# Tuning a helical minibinder against a bacterial lipocalin-like domain-containing protein

Target sequence: MAAFEGYWRIVWMEAWDEDFIDLVQPGYFRFTDDSGEFAFGAVIAEIDARYADNGGRVDFSWQGSDEGDDVSGRGGLSLTGRNTAEGRLFIHLGDDSAIRLERQAC

Starting binder, 75 residues: QSPAEMRARLSRIFDKAAAEYRRLMAMQRAGEGDPADVARQLRMARRLMTSILGVLRSSGDFEAYDYHLRIFESL

Predicted starting complex, target first:
Amino acid sequence: MAAFEGYWRIVWMEAWDEDFIDLVQPGYFRFTDDSGEFAFGAVIAEIDARYADNGGRVDFSWQGSDEGDDVSGRGGLSLTGRNTAEGRLFIHLGDDSAIRLERQAC
Amino acid sequence: QSPAEMRARLSRIFDKAAAEYRRLMAMQRAGEGDPADVARQLRMARRLMTSILGVLRSSGDFEAYDYHLRIFESL
Repeated sequence: MAAFEGYWRIVWMEAWDEDFIDLVQPGYFRFTDDSGEFAFGAVIAEIDARYADNGGRVDFSWQGSDEGDDVSGRGGLSLTGRNTAEGRLFIHLGDDSAIRLERQAC
Repeated sequence: QSPAEMRARLSRIFDKAAAEYRRLMAMQRAGEGDPADVARQLRMARRLMTSILGVLRSSGDFEAYDYHLRIFESL
């Protein structure tokens, strides 16, 4: 069972507050195998994921849309607990931010 | 959320950001606070407002878009 598998709530970002993170929907990451998706602000993106540290680290690239504009970037996350993770998200030629995630139970 | 509930939520967030922008501008003019931090908060408030304008335009809510654009341009 992959350690990052499932749905993760974005609980904090360095560069953006809660109103921005949850602008159009609750901010989140979802990982499924080597794929995934995330949303925050007006950004909706697809993830291409690569795992390391026996599944305790994910590095990824992403591409998506920000209000009709094509956007892309990269990022990485490390587990800080079974249901917690932290890392950094980078927008290509744009801003970057630290992020913290908490796994959401179904 | 329904489209109407989403529009109402975006309007509230926009109005809050506009009020914060005005407050930060007054702080900047008065030389209050850390100048770099005030400038950063101004950029954040501005980005939030422009993101909301983008959402309203993309959803075709041109009346709400025009209303908030006028507020934005007055800042």

The site on the target combines hydrophobic residues (W16, F20, L23) with many acidic ones, including D17, D19, D66, E67 and D95. At the start, binder helix 1 lay along target D19 to V24, while helix 2 reached from target A15 and D95 across F20 to E67.

All structures and outcomes here were computed, and none was confirmed by experiment. Mutations always refer to the binder, and each mutant was compared with the parent sequence, meaning the best design up to that point.

## 1. L48A

L48A gave a large predicted gain. The helix 2 leucine had touched target D19 and F20, whereas alanine touched only F20. Binder R12 and K16 gained salt bridges to target D19 and D17 respectively, although binder R47 lost its bridge to target D95. Removing bulk may have let helix 1 settle closer. L48A was carried forward.

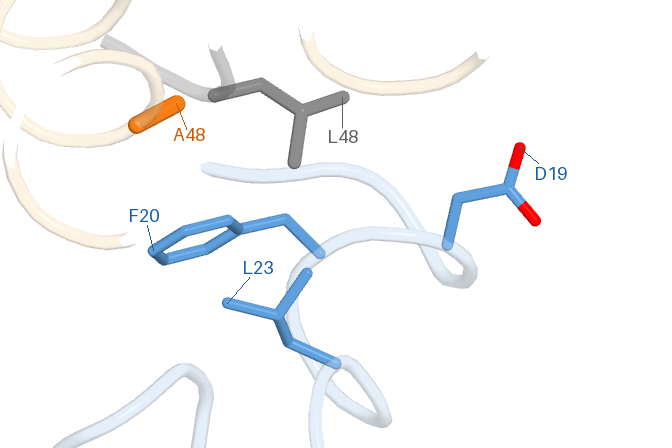
L48A, with the old side chain in gray, the new one in orange, and target D19, F20 and L23 in blue. In every panel, a dashed line is a polar contact in that particular model; a bond that most other predictions lack is treated as absent in the text.

## 2. I13K

I13K scored far below the parent sequence. On helix 1, isoleucine had rested against target D19 and L23. The mutant could not be placed reliably, so the loss of hydrophobic packing is only a plausible explanation.

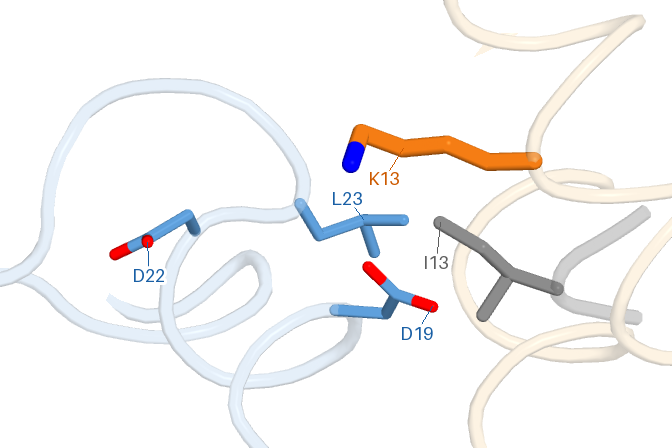
I13K beside target D19, D22 and L23.

## 3. M44F and S51H

Together, M44F and S51H caused a large predicted loss. On helix 2, methionine had contacted target A15, W16 and D95, and serine had hydrogen-bonded to target D66. No dependable binding mode emerged. Either ring might have crowded the interface, but their effects could not be separated.

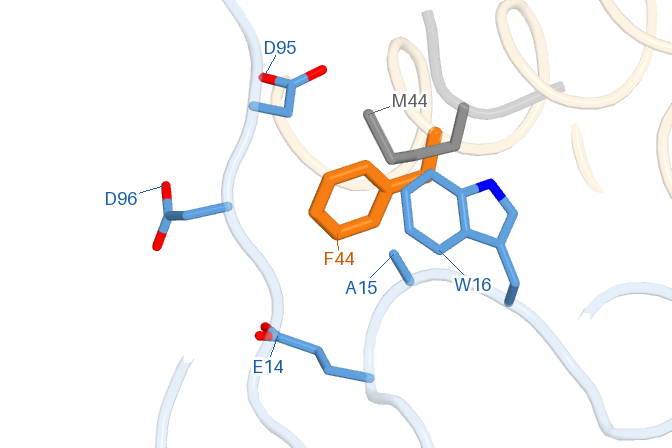
M44F with target E14, A15, W16, D95 and D96.

## 4. M44V and V55K

With M44V and V55K, the modelled interface deteriorated sharply. The binder sat differently: residue 44 left target W16 for target I44, E46, G64 and S65, while residue 55, further along helix 2, moved from target E67 to V24. Either mutation could have upset the original arrangement.

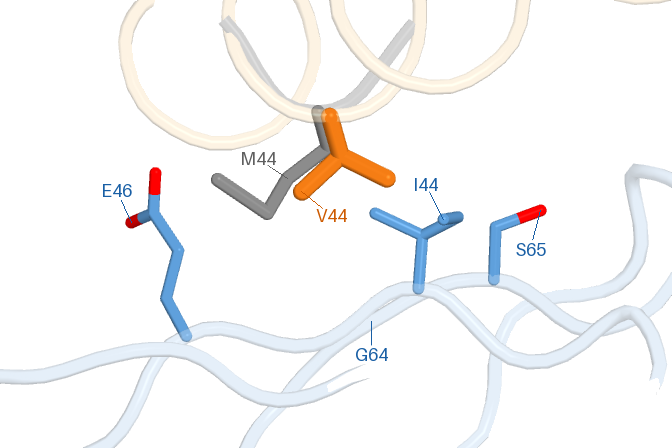
M44V near target I44, E46, G64 and S65, with the old binder laid onto the new pose.

## 5. K16G

K16G made the modelled interaction much weaker. The helix 1 lysine had formed salt bridges with target D17 and D19, and glycine made no stable contact. Losing that charge pairing probably mattered, and glycine may also have loosened the helix.

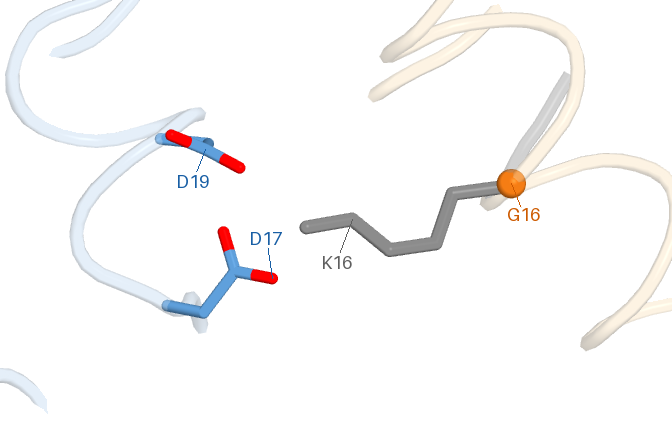
K16G opposite target D17 and D19.

## 6. S51Q

S51Q produced a large predicted loss. Glutamine kept serine's contacts with target F20 and D66 and added a hydrogen bond to the backbone of target A42. However, binder M44 lost its backbone hydrogen bond to target W16, and binder R43 its packing against target D95. The longer side chain may have nudged helix 2 out of place.

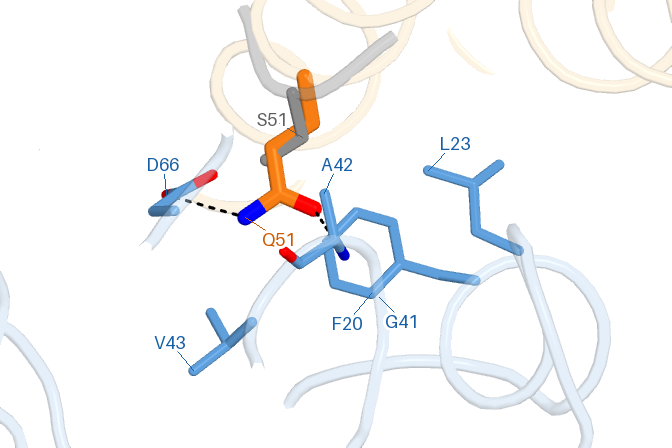
S51Q among target F20, L23, G41, A42, V43 and D66.

## 7. K16R and R43E

The mutant carrying K16R and R43E scored far below the parent sequence. Lysine had paired with target D17 and D19, and the helix 2 arginine with target D95. Glutamate could have repelled that aspartate, but the mutant's placement was uncertain and neither mutation was tested alone.

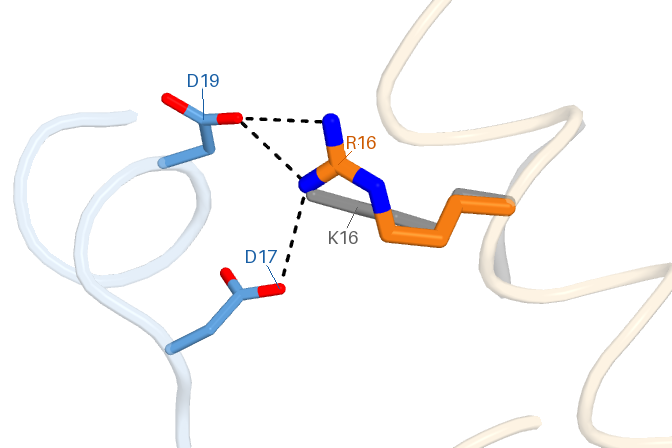
K16R with target D17 and D19.

## 8. I13V and M44A

The modelled interface improved with I13V and M44A. Valine retained target D19 and L23 and also reached F20. Alanine covered less surface than methionine but kept the backbone hydrogen bond to target W16, and the salt bridge to target D95 passed from binder R43 to R47. Smaller side chains may have eased the fit, though neither could be credited alone. Both entered the parent sequence.

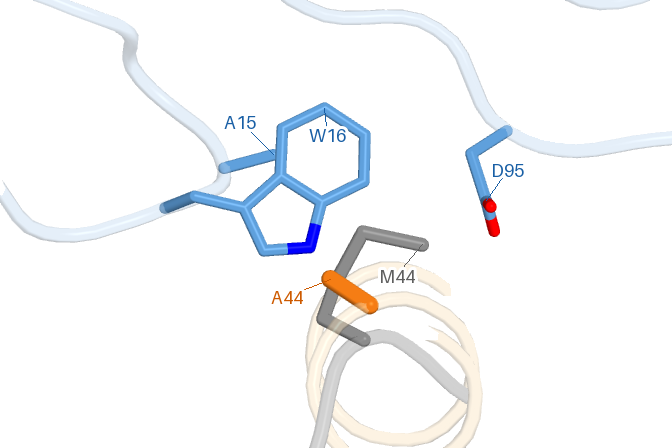
M44A next to target A15, W16 and D95.

## 9. A48K and G54R

A large predicted loss followed A48K and G54R. Lysine added packing against target W16 and a salt bridge to D17. Arginine, replacing a helix 2 glycine that had grazed target E67, paired with target D66. These attractive-looking contacts did not explain the result, although renewed bulk at binder position 48 is a suspect.

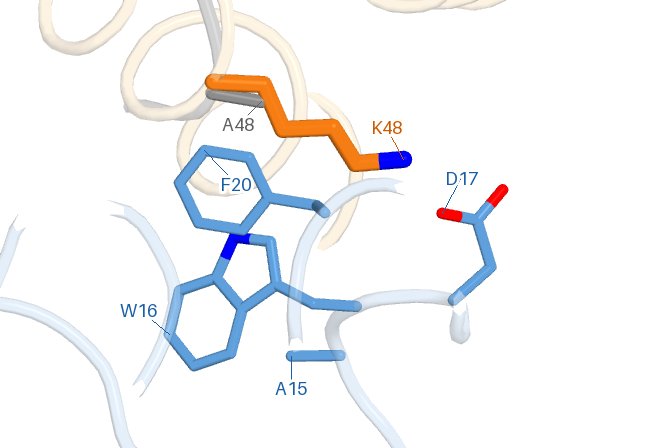
A48K with target A15, W16, D17 and F20.

## 10. R9P and I52V

R9P with I52V weakened the modelled interaction. Arginine had hydrogen-bonded to the backbone of target L23, whereas proline held no lasting contact and may have distorted helix 1. On helix 2, valine still touched target L23 as isoleucine had. That makes proline the likelier cause, without isolating it.

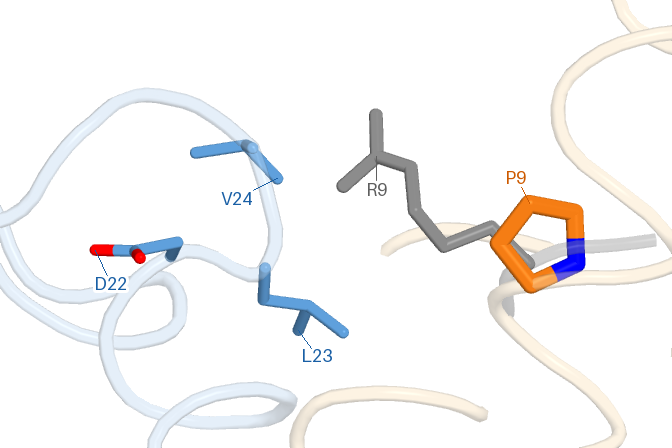
R9P beside target D22, L23 and V24.

## 11. V13I and E20K

V13I and E20K scored above the parent sequence. The restored isoleucine touched target D19 and F20 but lacked valine's contact with L23. At binder position 20 on helix 1, glutamate had made no stable contact, and lysine only brushed target A15. The contacts explained little, but reversing the charge may have suited the acidic surface at longer range. Both mutations were kept.

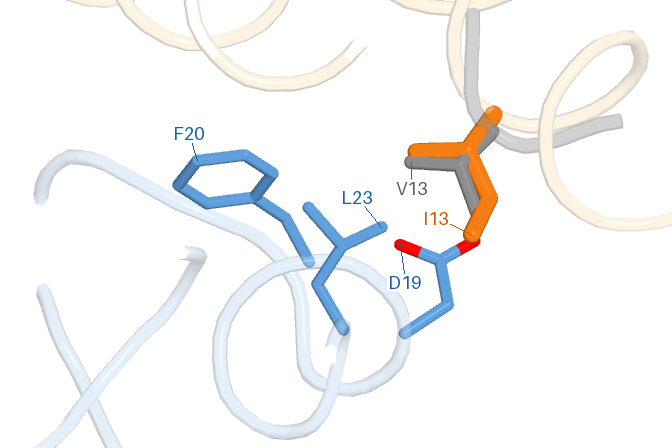
V13I with target D19, F20 and L23.

## 12. R47V

R47V brought a predicted loss. From helix 2, arginine had lain against target W16 and I91 while forming salt bridges with D66 and D95. Valine, short and uncharged, retained only W16. Binder R43 picked up a bridge to target D95, apparently without making up the difference.

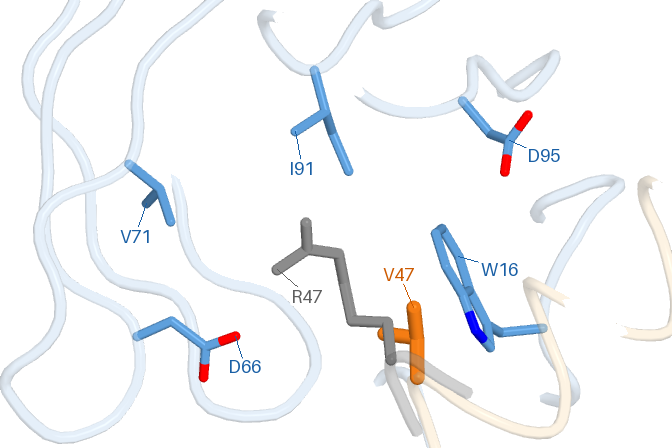
R47V among target W16, D66, V71, I91 and D95.

## 13. A48D

The modelled interface deteriorated greatly with A48D. Aspartate kept alanine's contact with target F20 and hydrogen-bonded to target W16, but binder A44 lost its own backbone bond to that tryptophan. A carboxylate was probably costly beside aromatic rings on an already acidic surface.

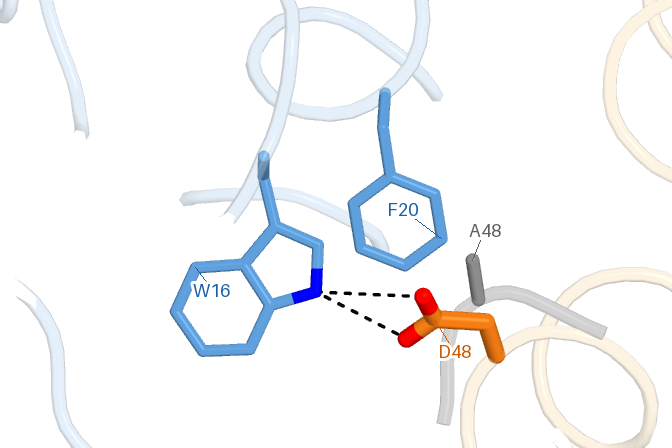
A48D beside target W16 and F20.

## 14. R40Q and R43P

R40Q and R43P left the modelled interaction essentially unchanged. On helix 2, glutamine removed a close approach of like charges with target R88 and hydrogen-bonded to the backbone of target D96. Proline rested on target D95, which arginine had only skimmed. Charge relief and helix strain may have cancelled, or both may have been minor. The parent sequence stayed.

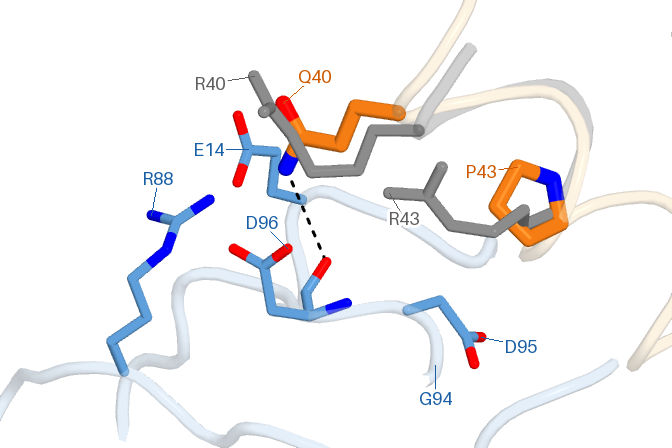
R40Q and R43P with target E14, R88, G94, D95 and D96.

## 15. I13K and G54Y

Combining I13K with G54Y made the modelled interaction far weaker. Lysine traded isoleucine's packing against target D19 and F20 for a salt bridge and hydrogen bond to D19, while binder K16 lost its bridge to target D17. Tyrosine lay against target E67 and G68. Given mutant 2, the lysine could plausibly account for the loss.

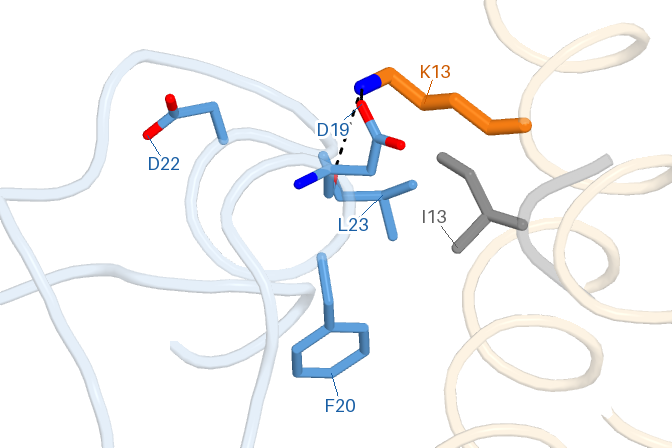
I13K near target D19, F20, D22 and L23.

## 16. K20L

K20L scored far below the parent sequence. Leucine gained packing against target F20, where lysine had hardly touched the target, so direct contacts did not explain the drop. It did fit the idea that positive charge here helps from a distance.

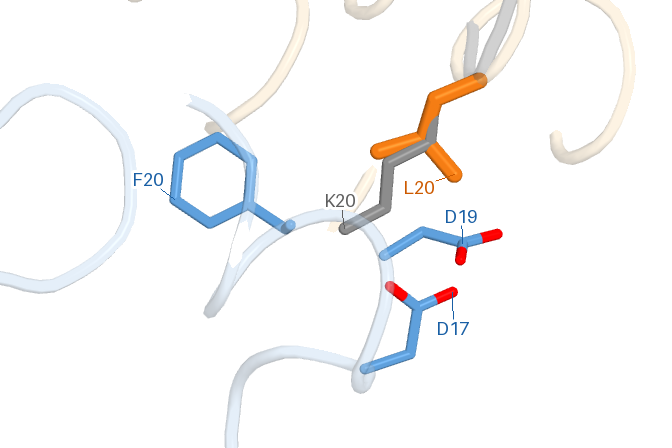
K20L with target D17, D19 and F20, the old binder laid onto the new pose.

## 17. K16H and A48F

K16H plus A48F led to a large predicted loss. Lysine had bridged to target D17 and D19, and alanine had sat against target F20, but the mutant had no trustworthy placement. Mostly neutral histidine could have weakened the charge pairing, phenylalanine could have crowded the site, or both.

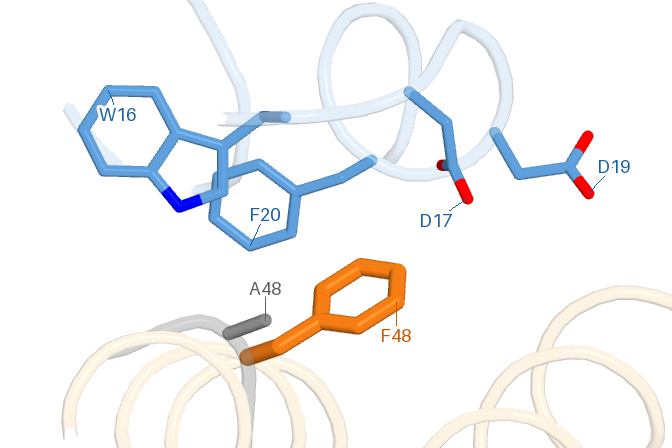
A48F among target W16, D17, D19 and F20.

## The final design

Mutant 11 was the best overall and scored far above the start. It carried E20K, M44A and L48A, with binder position 13 back to isoleucine.

Final sequence: QSPAEMRARLSRIFDKAAAKYRRLMAMQRAGEGDPADVARQLRAARRAMTSILGVLRSSGDFEAYDYHLRIFESL

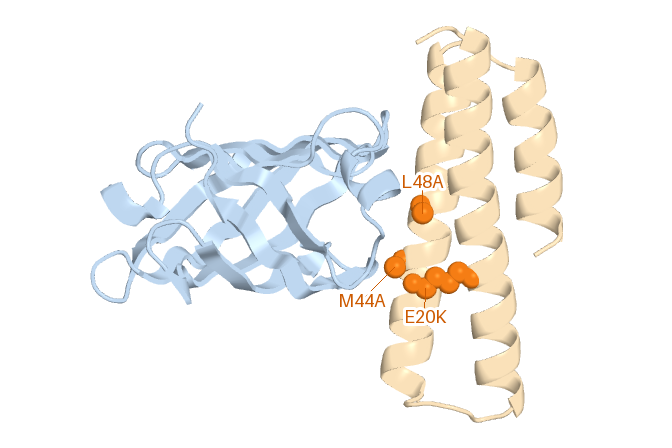
The final complex, with the target pale blue, the binder pale orange and side chains that differ from the start as orange spheres.

## What this target wants from a binder

On helix 2, the predictions favor small side chains facing target W16 and F20: alanine at binder position 48, serine at 51 and, less certainly, alanine at 44. On helix 1, they favor isoleucine or valine at 13.

Around that core, they favor positive charge: binder K16 for target D17 and D19, binder R47 for target D66 and D95, and binder K20 despite its minimal contact. Binder R9, L10 and I52 met target L23, and binder V55 and S58 met target E67, though none of these was tested alone.

The predictions argue against bulk or negative charge at binder position 48, lysine at 13, glutamine at 51, and removing the charge at 16, 20 or 47. They favor preserving the close fit over adding local contacts, since several mutants gained hydrogen bonds or salt bridges and still scored far lower.